Interviewer: The target is a HicB-like antitoxin domain-containing protein from Bacillales, possibly just one domain of it: MIKAYTYPVIFALEDTETDEGDFPVYIRIPDLMDAGFSFAASAGNTEDDILAIASDCMKMSLADGLRRDLQAPIASKLDNVDLKRHLSRYDDEDINLKSIAIEWIKTEV

The starting design is a 67-residue minibinder: MIEKLAERVKELIKEIMPDPEEVEVKAVKPVKDKDNNEPLIKIIFEVRYPGGRKLRLLYIAPASDLD

A model of the two together, with the target as the first chain:
């Protein structure tokens, strides 16, 4: 049975002046990150449909996690989305943020 | 061991994502979760579709999963 899931997703555009700018839009799904799902992060660029990319990322994360018997978390309210915590979650991250947005993204698994 | 994990995850991506043209491992590195200092493994995949659409997926898992 196909089920639909909707979560708030952080889109963070990195301000880069380097050749590494192929994927300057960082995509983070806080509720999935906090619940221990893999694939809760991705990256894309503004030339692609980044909303569709986020939906694919969410689908991958949920499909993997649910197969591992993780439970899909309850989606956070917008006021509870911690941008700084989730954009710097790993110790190799130093994002030079140009702009940021939060969108509600739906996927079907 | 790390290479085996990356290849297994690549196959999982191909199974779940709709018909990617290519899935490439771009990086494998140890990281730490800043909330709890848990050692993790980060694997960065680039997924490309027909028509040129592409994205990066980050596989994040406990480093103990390498066992």
């Amino acid at each position: 049975m196909i089920k639909a899931y909707t979560y708030p997703v952080i889109f963070a555009l990195e301000d880069t002046e380097t050749d590494e700018g192929d994927f300057p839009v960082y995509i983070r799904i806080p509720d999935l990150m906090d619940a221990g799902f893999s694939f809760a992060a991705s990256a894309g660029n503004t030339e692609d449909d980044i909303l569709a990319i986020a939906s694919d990322c969410m689908k991958m994360s949920l499909a993997d996690g649910l197969r591992r018997d993780l439970q899909a978390p309850i989606a956070s309210k917008l006021d509870n989305v911690d941008l700084k915590r989730h954009l710097s979650r790993y110790d190799d991250e130093d994002i030079n943020l140009k702009s940021i947005a939060i969108e509600w993204i739906k996927t079907e698994v | 061991m790390i290479e085996k994990l990356a290849e297994r995850v690549k196959e999982l991506i191909k199974e779940i994502m709709p018909d990617p043209e290519e899935v490439e491992v771009k990086a494998v590195k140890p990281v730490k979760d800043k909330d709890n200092n848990e050692p993790l493994i980060k694997i960065i995949f680039e997924v490309r579709y027909p028509g040129g659409r592409k994205l990066r997926l980050l596989y994040i898992a406990p480093a103990s999963d390498l066992d």

How does it sit?

Designer: The binder's first helix lays V9, L12, I13 and I16 over target F39 and M60. Its third strand pairs with the target backbone around A41 and A43, while its first strand and the following loop run along target R89 to D92. All structures and effects here come from prediction, and no experiment confirms them. Each trial is compared with the baseline, the best design so far.

Interviewer: Is V31K+L57F expected to keep, gain or lose binding?

Designer: Likely to lose it. Binder V31 rests against target Y90 and D92, and binder L57 against target F39 and C57. The variant has no reliable predicted placement, so its contacts cannot say which replacement is responsible.

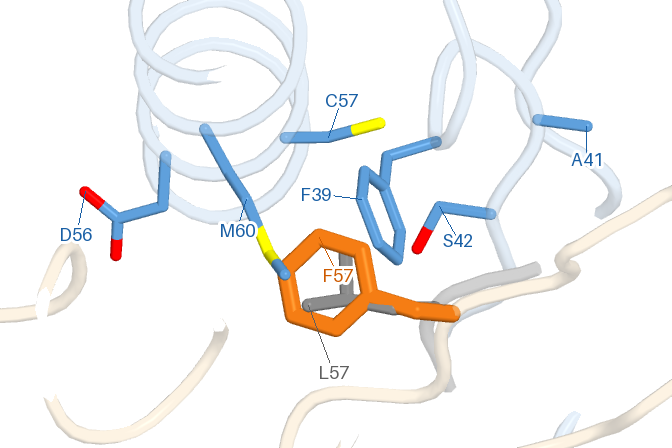
L57F near target F39, C57 and M60, with the old side chain gray, the new one orange and target residues blue. Throughout, dashed lines are the polar contacts of just the one model drawn; only those that persist from model to model count as bonds in the text.

Interviewer: What would V31E+K42R do to binding strength?

Designer: Probably weaken it. Binder E31 puts a negative charge beside target D91, and binder R42 exchanges a salt bridge to target D92 for a position near the positive target R28. Repulsion may explain why binder K29 and K32 also lose their bonds to this acidic loop.

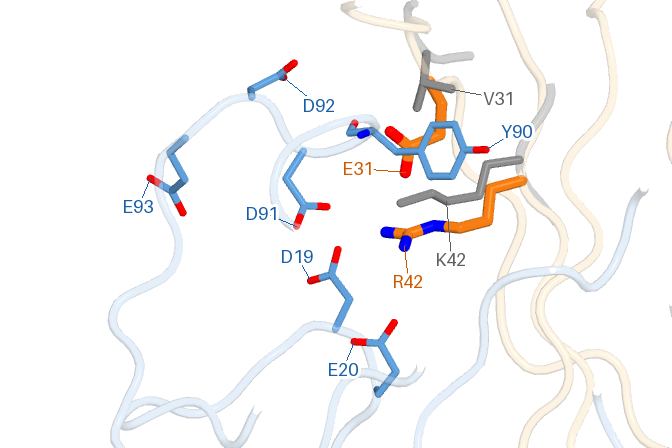
V31E and K42R near target Y90, D91 and D92.

Interviewer: Is the binder worse after D33I+L40M?

Designer: No, it is predicted to bind about the same. Binder I33 gives up the salt bridge to target R89 but leans on target Y90, which binder M40 now only grazes. One nonpolar contact may substitute for the other.

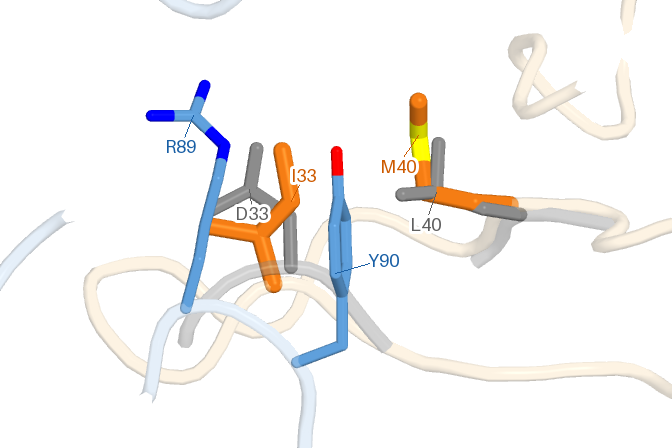
D33I and L40M near target R89 and Y90.

Interviewer: What does L40K+R56W do to affinity?

Designer: The prediction leaves it about level. Binder K40 leaves target Y90 and sits near the like-charged R89. Binder W56 trades target F23 for D22, A43 and G44, and keeps the backbone hydrogen bond with A43, which may matter more than the side chain.

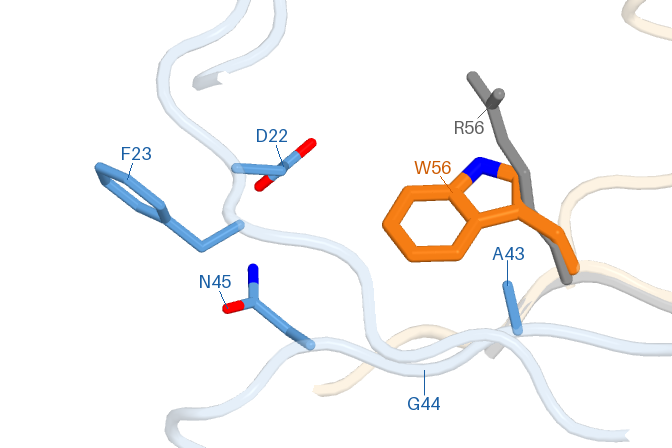
R56W near target D22, F23, A43 and G44.

Interviewer: Should E15W+K34Q keep, gain or lose binding?

Designer: Likely to lose it. Binder W15 touches target R67 but cannot form the glutamate's salt bridge. Binder Q34 holds target R89 while releasing Y90 and D91, and binder K29 loses its bridge to target D92. Either region could account for the decline.

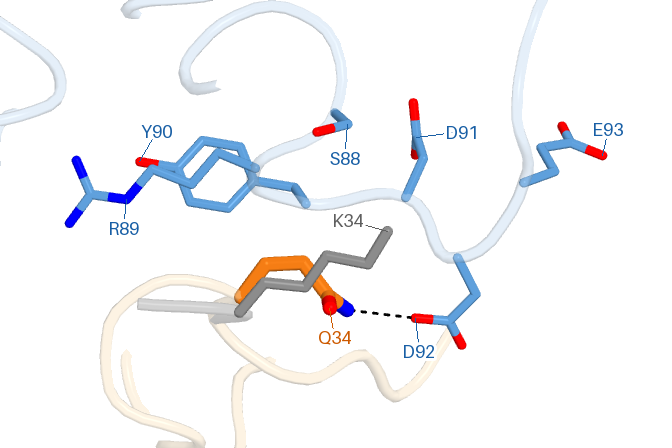
K34Q near target R89, Y90 and D91.

Interviewer: How would R53H+L57W affect binding strength?

Designer: Probably weaken it. Binder H53 swaps a salt bridge with target D56 for a hydrogen bond to D48. Binder W57 leaves target F39 and spreads over S42, D56, C57 and M60. Its bulk may shift the strand, since binder contacts with target F23 disappear too.

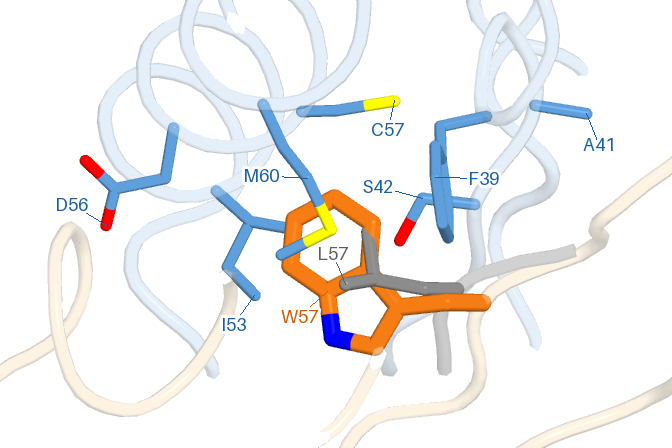
L57W near target F39, S42, D56, C57 and M60.

Interviewer: Is K29A+V31Y a worse binder than the baseline?

Designer: Yes, it is predicted to bind worse. Binder A29 cannot bridge to target D92, and binder Y31 moves away from D92 to hydrogen-bond with the backbone of target R89. Binder K32 loses its backbone bonds to target D91, and a new bridge from binder K42 to D91 apparently does not compensate.

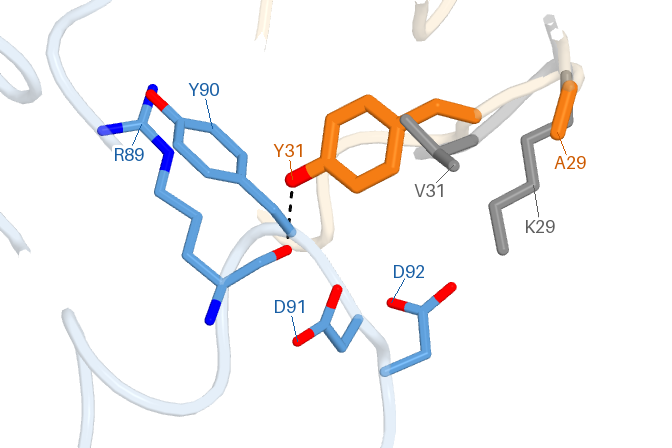
K29A and V31Y near target R89 to D92.

Interviewer: What happens to affinity with L12R+V31I?

Designer: Predicted affinity hardly moves. Binder R12 loses target M60 and gains a salt bridge with D64, perhaps offset by the nearby positive R67. Binder I31, branched and nonpolar like valine, retains target Y90 and D92.

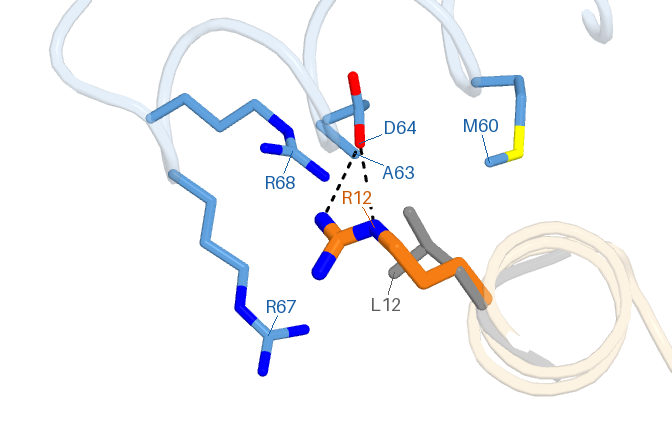
L12R near target M60, D64 and R67.

Interviewer: Would E46A+L55K keep, gain or lose binding?

Designer: Likely to lose it. Binder A46 no longer reaches target F23, and binder K54 and R56 lose it as well. Binder K55 still touches target I53, but brings a charge to a nonpolar contact, which may be costly.

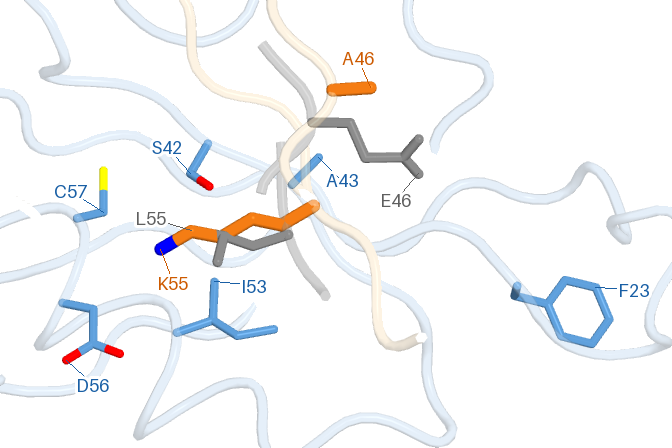
E46A and L55K near target F23 and I53.

Interviewer: What would you expect K54Q+I60F to do to binding strength?

Designer: Probably very little. Binder Q54 stays against target F23 and adds a backbone hydrogen bond to D48. Binder F60 keeps target Y90 but drops the bond to S38, so gain and loss may cancel.

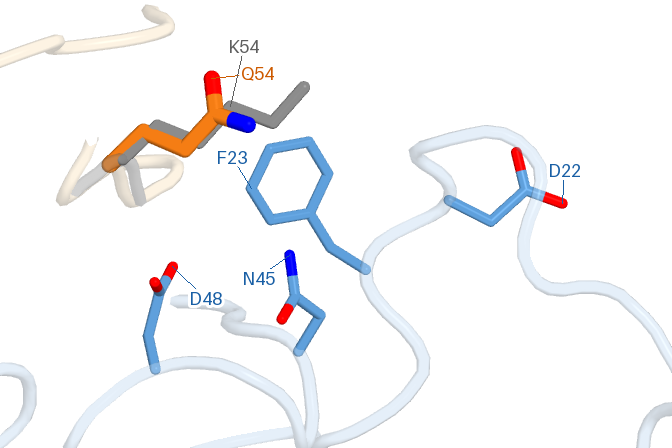
K54Q near target F23 and D48.

Interviewer: Does V31R+L57M make a worse binder?

Designer: Yes, in the prediction. It cannot be placed on the target with confidence, so there are no new contacts to interpret. As in the first trial, binder positions 31 and 57 change together, and their effects cannot be separated.

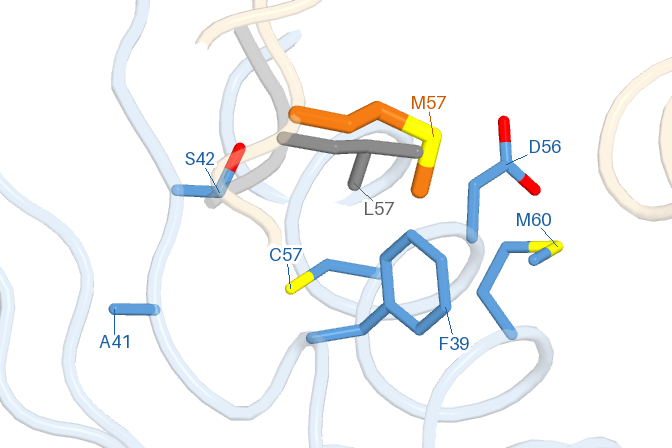
L57M near target F39, C57 and M60.

Interviewer: What does R53K+L55M do to affinity?

Designer: It raises predicted affinity, and both replacements enter the baseline. Binder K53 keeps the salt bridge to target D56 and also touches D48. Binder M55 extends from target I53 to C57. Each preserves the old chemistry while reaching more surface, a plausible reason for the gain, though neither is tested alone.

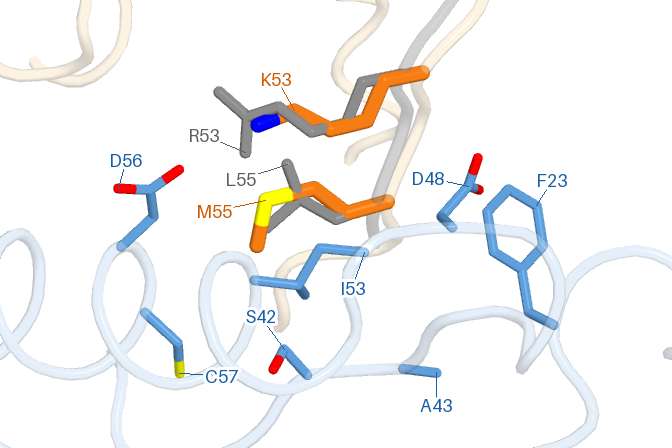
R53K and L55M near target D48, I53, D56 and C57.

Interviewer: Is L12F+M55A expected to keep, gain or lose binding?

Designer: Likely to lose it. Binder F12 broadens the helix contact to target F39, A63 and R67. However, the short binder A55 loses target C57, and binder K53 loses its bridge to target D56. The strand's losses may outweigh the helix's added coverage.

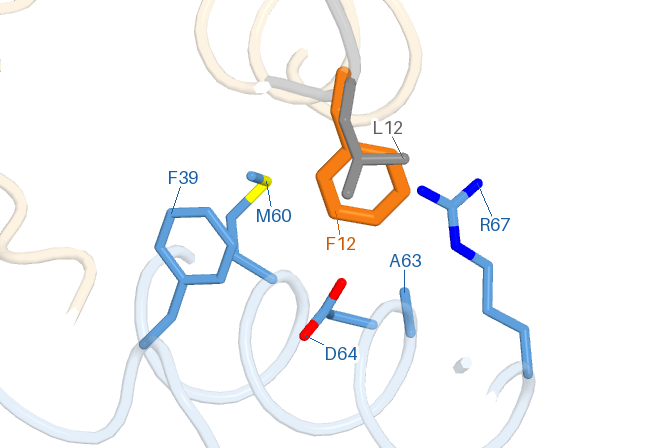
L12F near target F39, M60, A63, D64 and R67.

Interviewer: What would K32E+R56D do to binding strength?

Designer: Probably weaken it. Binder D56 keeps its backbone pairing with target A43, though it leaves F23. Binder E32 loses the backbone bonds to target D91, and binder K29 its bridge to target D92. An acidic side chain plausibly pushes this acidic loop away.

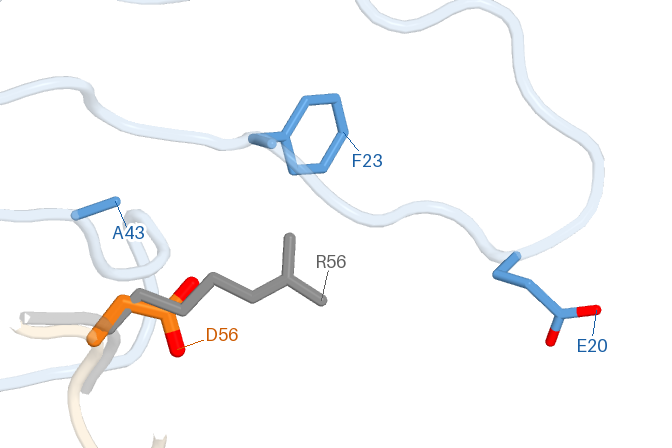
R56D near target E20, F23 and A43.

Interviewer: Is the binder worse with Y59F+I60V?

Designer: No, predicted binding is about the same. Binder F59 still lies against target S38 and F39 without the hydroxyl. Binder V60 keeps the backbone bonds to target S38 and the contact with Y90, so both trims seem tolerated.

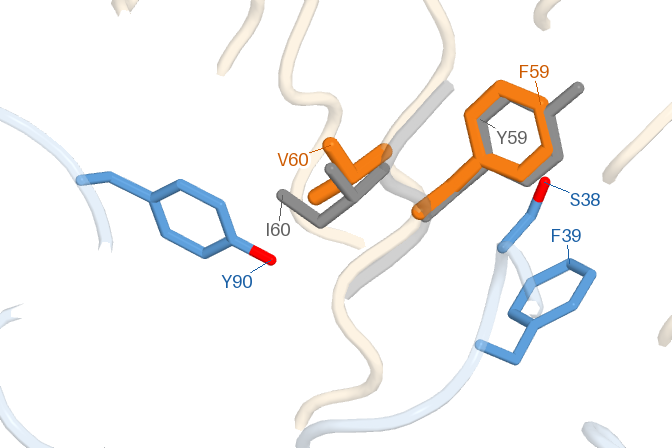
Y59F and I60V near target S38, F39 and Y90.

Interviewer: How does I13H+L57V affect affinity?

Designer: It sharply reduces predicted affinity. The more polar binder H13 loses target F39, and the shorter binder V57 loses target C57. Binder I16 and M17 also slip from target A63 and M60. The pair probably loosens the hydrophobic center from both the helix and strand sides.

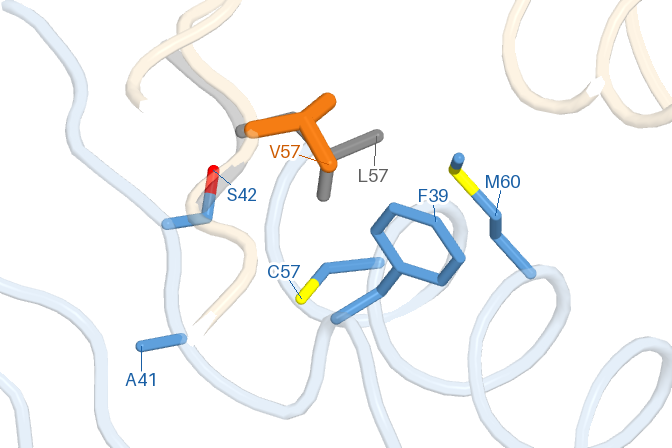
L57V near target F39, C57 and M60.

Interviewer: Should V31I+D67N keep, gain or lose binding?

Designer: Likely to keep it. Binder I31 again preserves the contacts with target Y90 and D92, and binder position 67 has no lasting contact with the target either way.

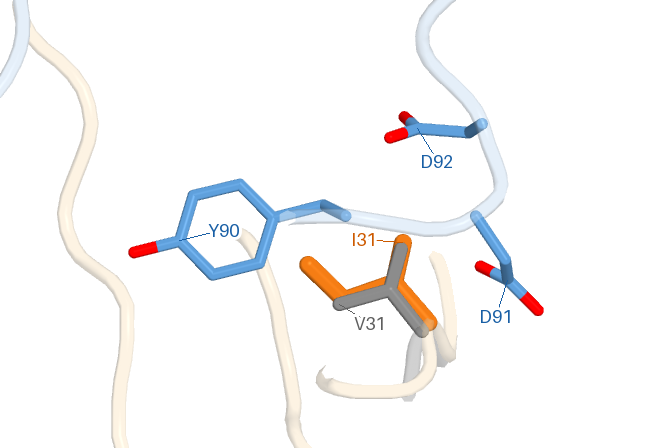
V31I near target Y90, D91 and D92.

Interviewer: What would L12E+Y59F do to binding strength?

Designer: Probably strengthen it, and both replacements join the baseline. Binder E12 still touches target M60 and D64, despite sharing the charge of D64, and binder F59 retains target S38 and F39. These contacts do not explain the gain. Y59F is neutral alongside I60V, but that does not isolate the effect of L12E.

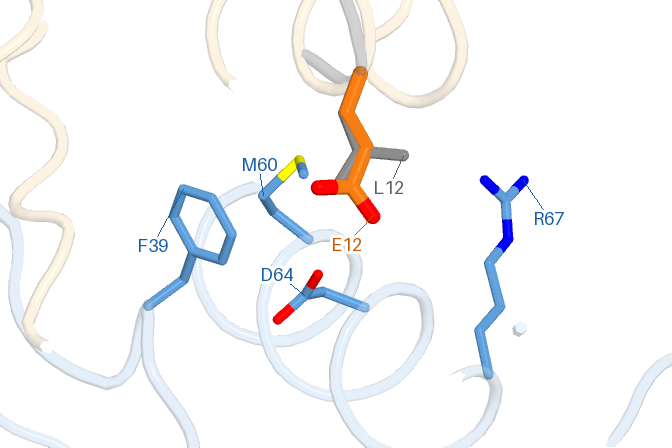
L12E near target F39, M60, D64 and R67.

Interviewer: Is R56E+L58I a worse binder than the baseline?

Designer: No, it is predicted to bind about equally. Binder E56 loses the arginine's salt bridge to target E20 but keeps backbone bonds to S42 and A43. Binder I58 still pairs with target A41. Again the backbone seems to matter more here than the side chains.

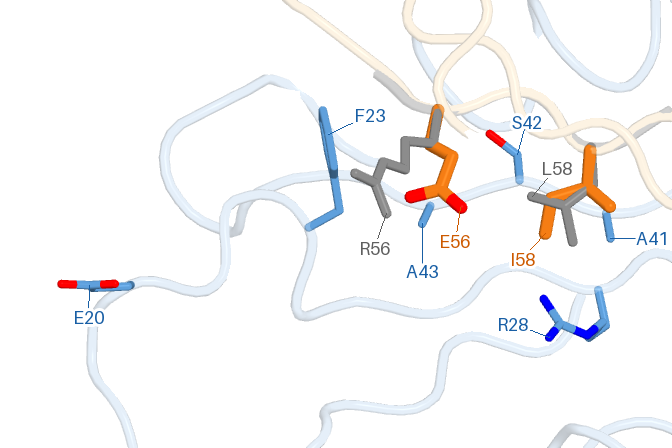
R56E and L58I near target E20, F23, A41, S42 and A43.

Interviewer: Which design comes out best overall?

Designer: The one carrying L12E+R53K+L55M+Y59F, which has a confidently modelled interface and is predicted to bind far better than the start: MIEKLAERVKEEIKEIMPDPEEVEVKAVKPVKDKDNNEPLIKIIFEVRYPGGKKMRLLFIAPASDLD

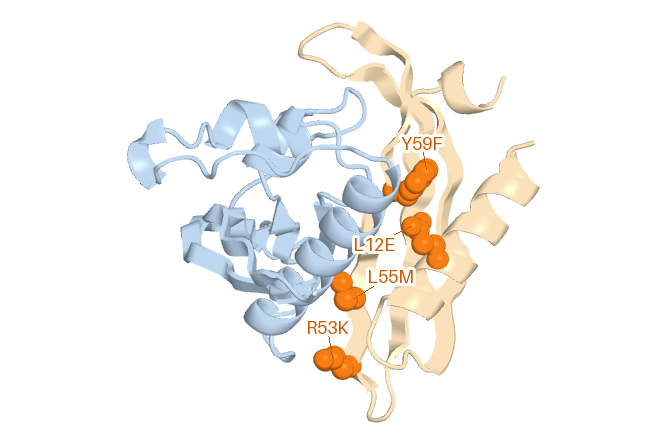
The final complex, with the target pale blue, the binder pale orange and side chains that differ from the start as orange spheres.

Interviewer: What does this target want from a binder?

Designer: The predictions favor a hydrophobic center over target F39, C57 and M60, supplied by binder V9, I13, I16 and L57. Every variant replacing L57 fares worse, though always with a second replacement. Nearby they favor methionine at binder 55 against target I53, lysine at binder 53 near target D48 and D56, and an aromatic ring at binder 59. Glutamate at binder 12 belongs to the best design, for unclear reasons.

They also favor intact backbone pairing from binder 56 and 58 to target A43 and A41, where side chains have some freedom. Along target R89 to D92, they favor valine or isoleucine at binder 31 and the original lysines at binder 29, 32, 34 and 42. They argue against acidic residues at binder 31 or 32, charged or bulky ones at 31, polar ones in the hydrophobic center, and anything that breaks the backbone bonds between binder K32 and target D91.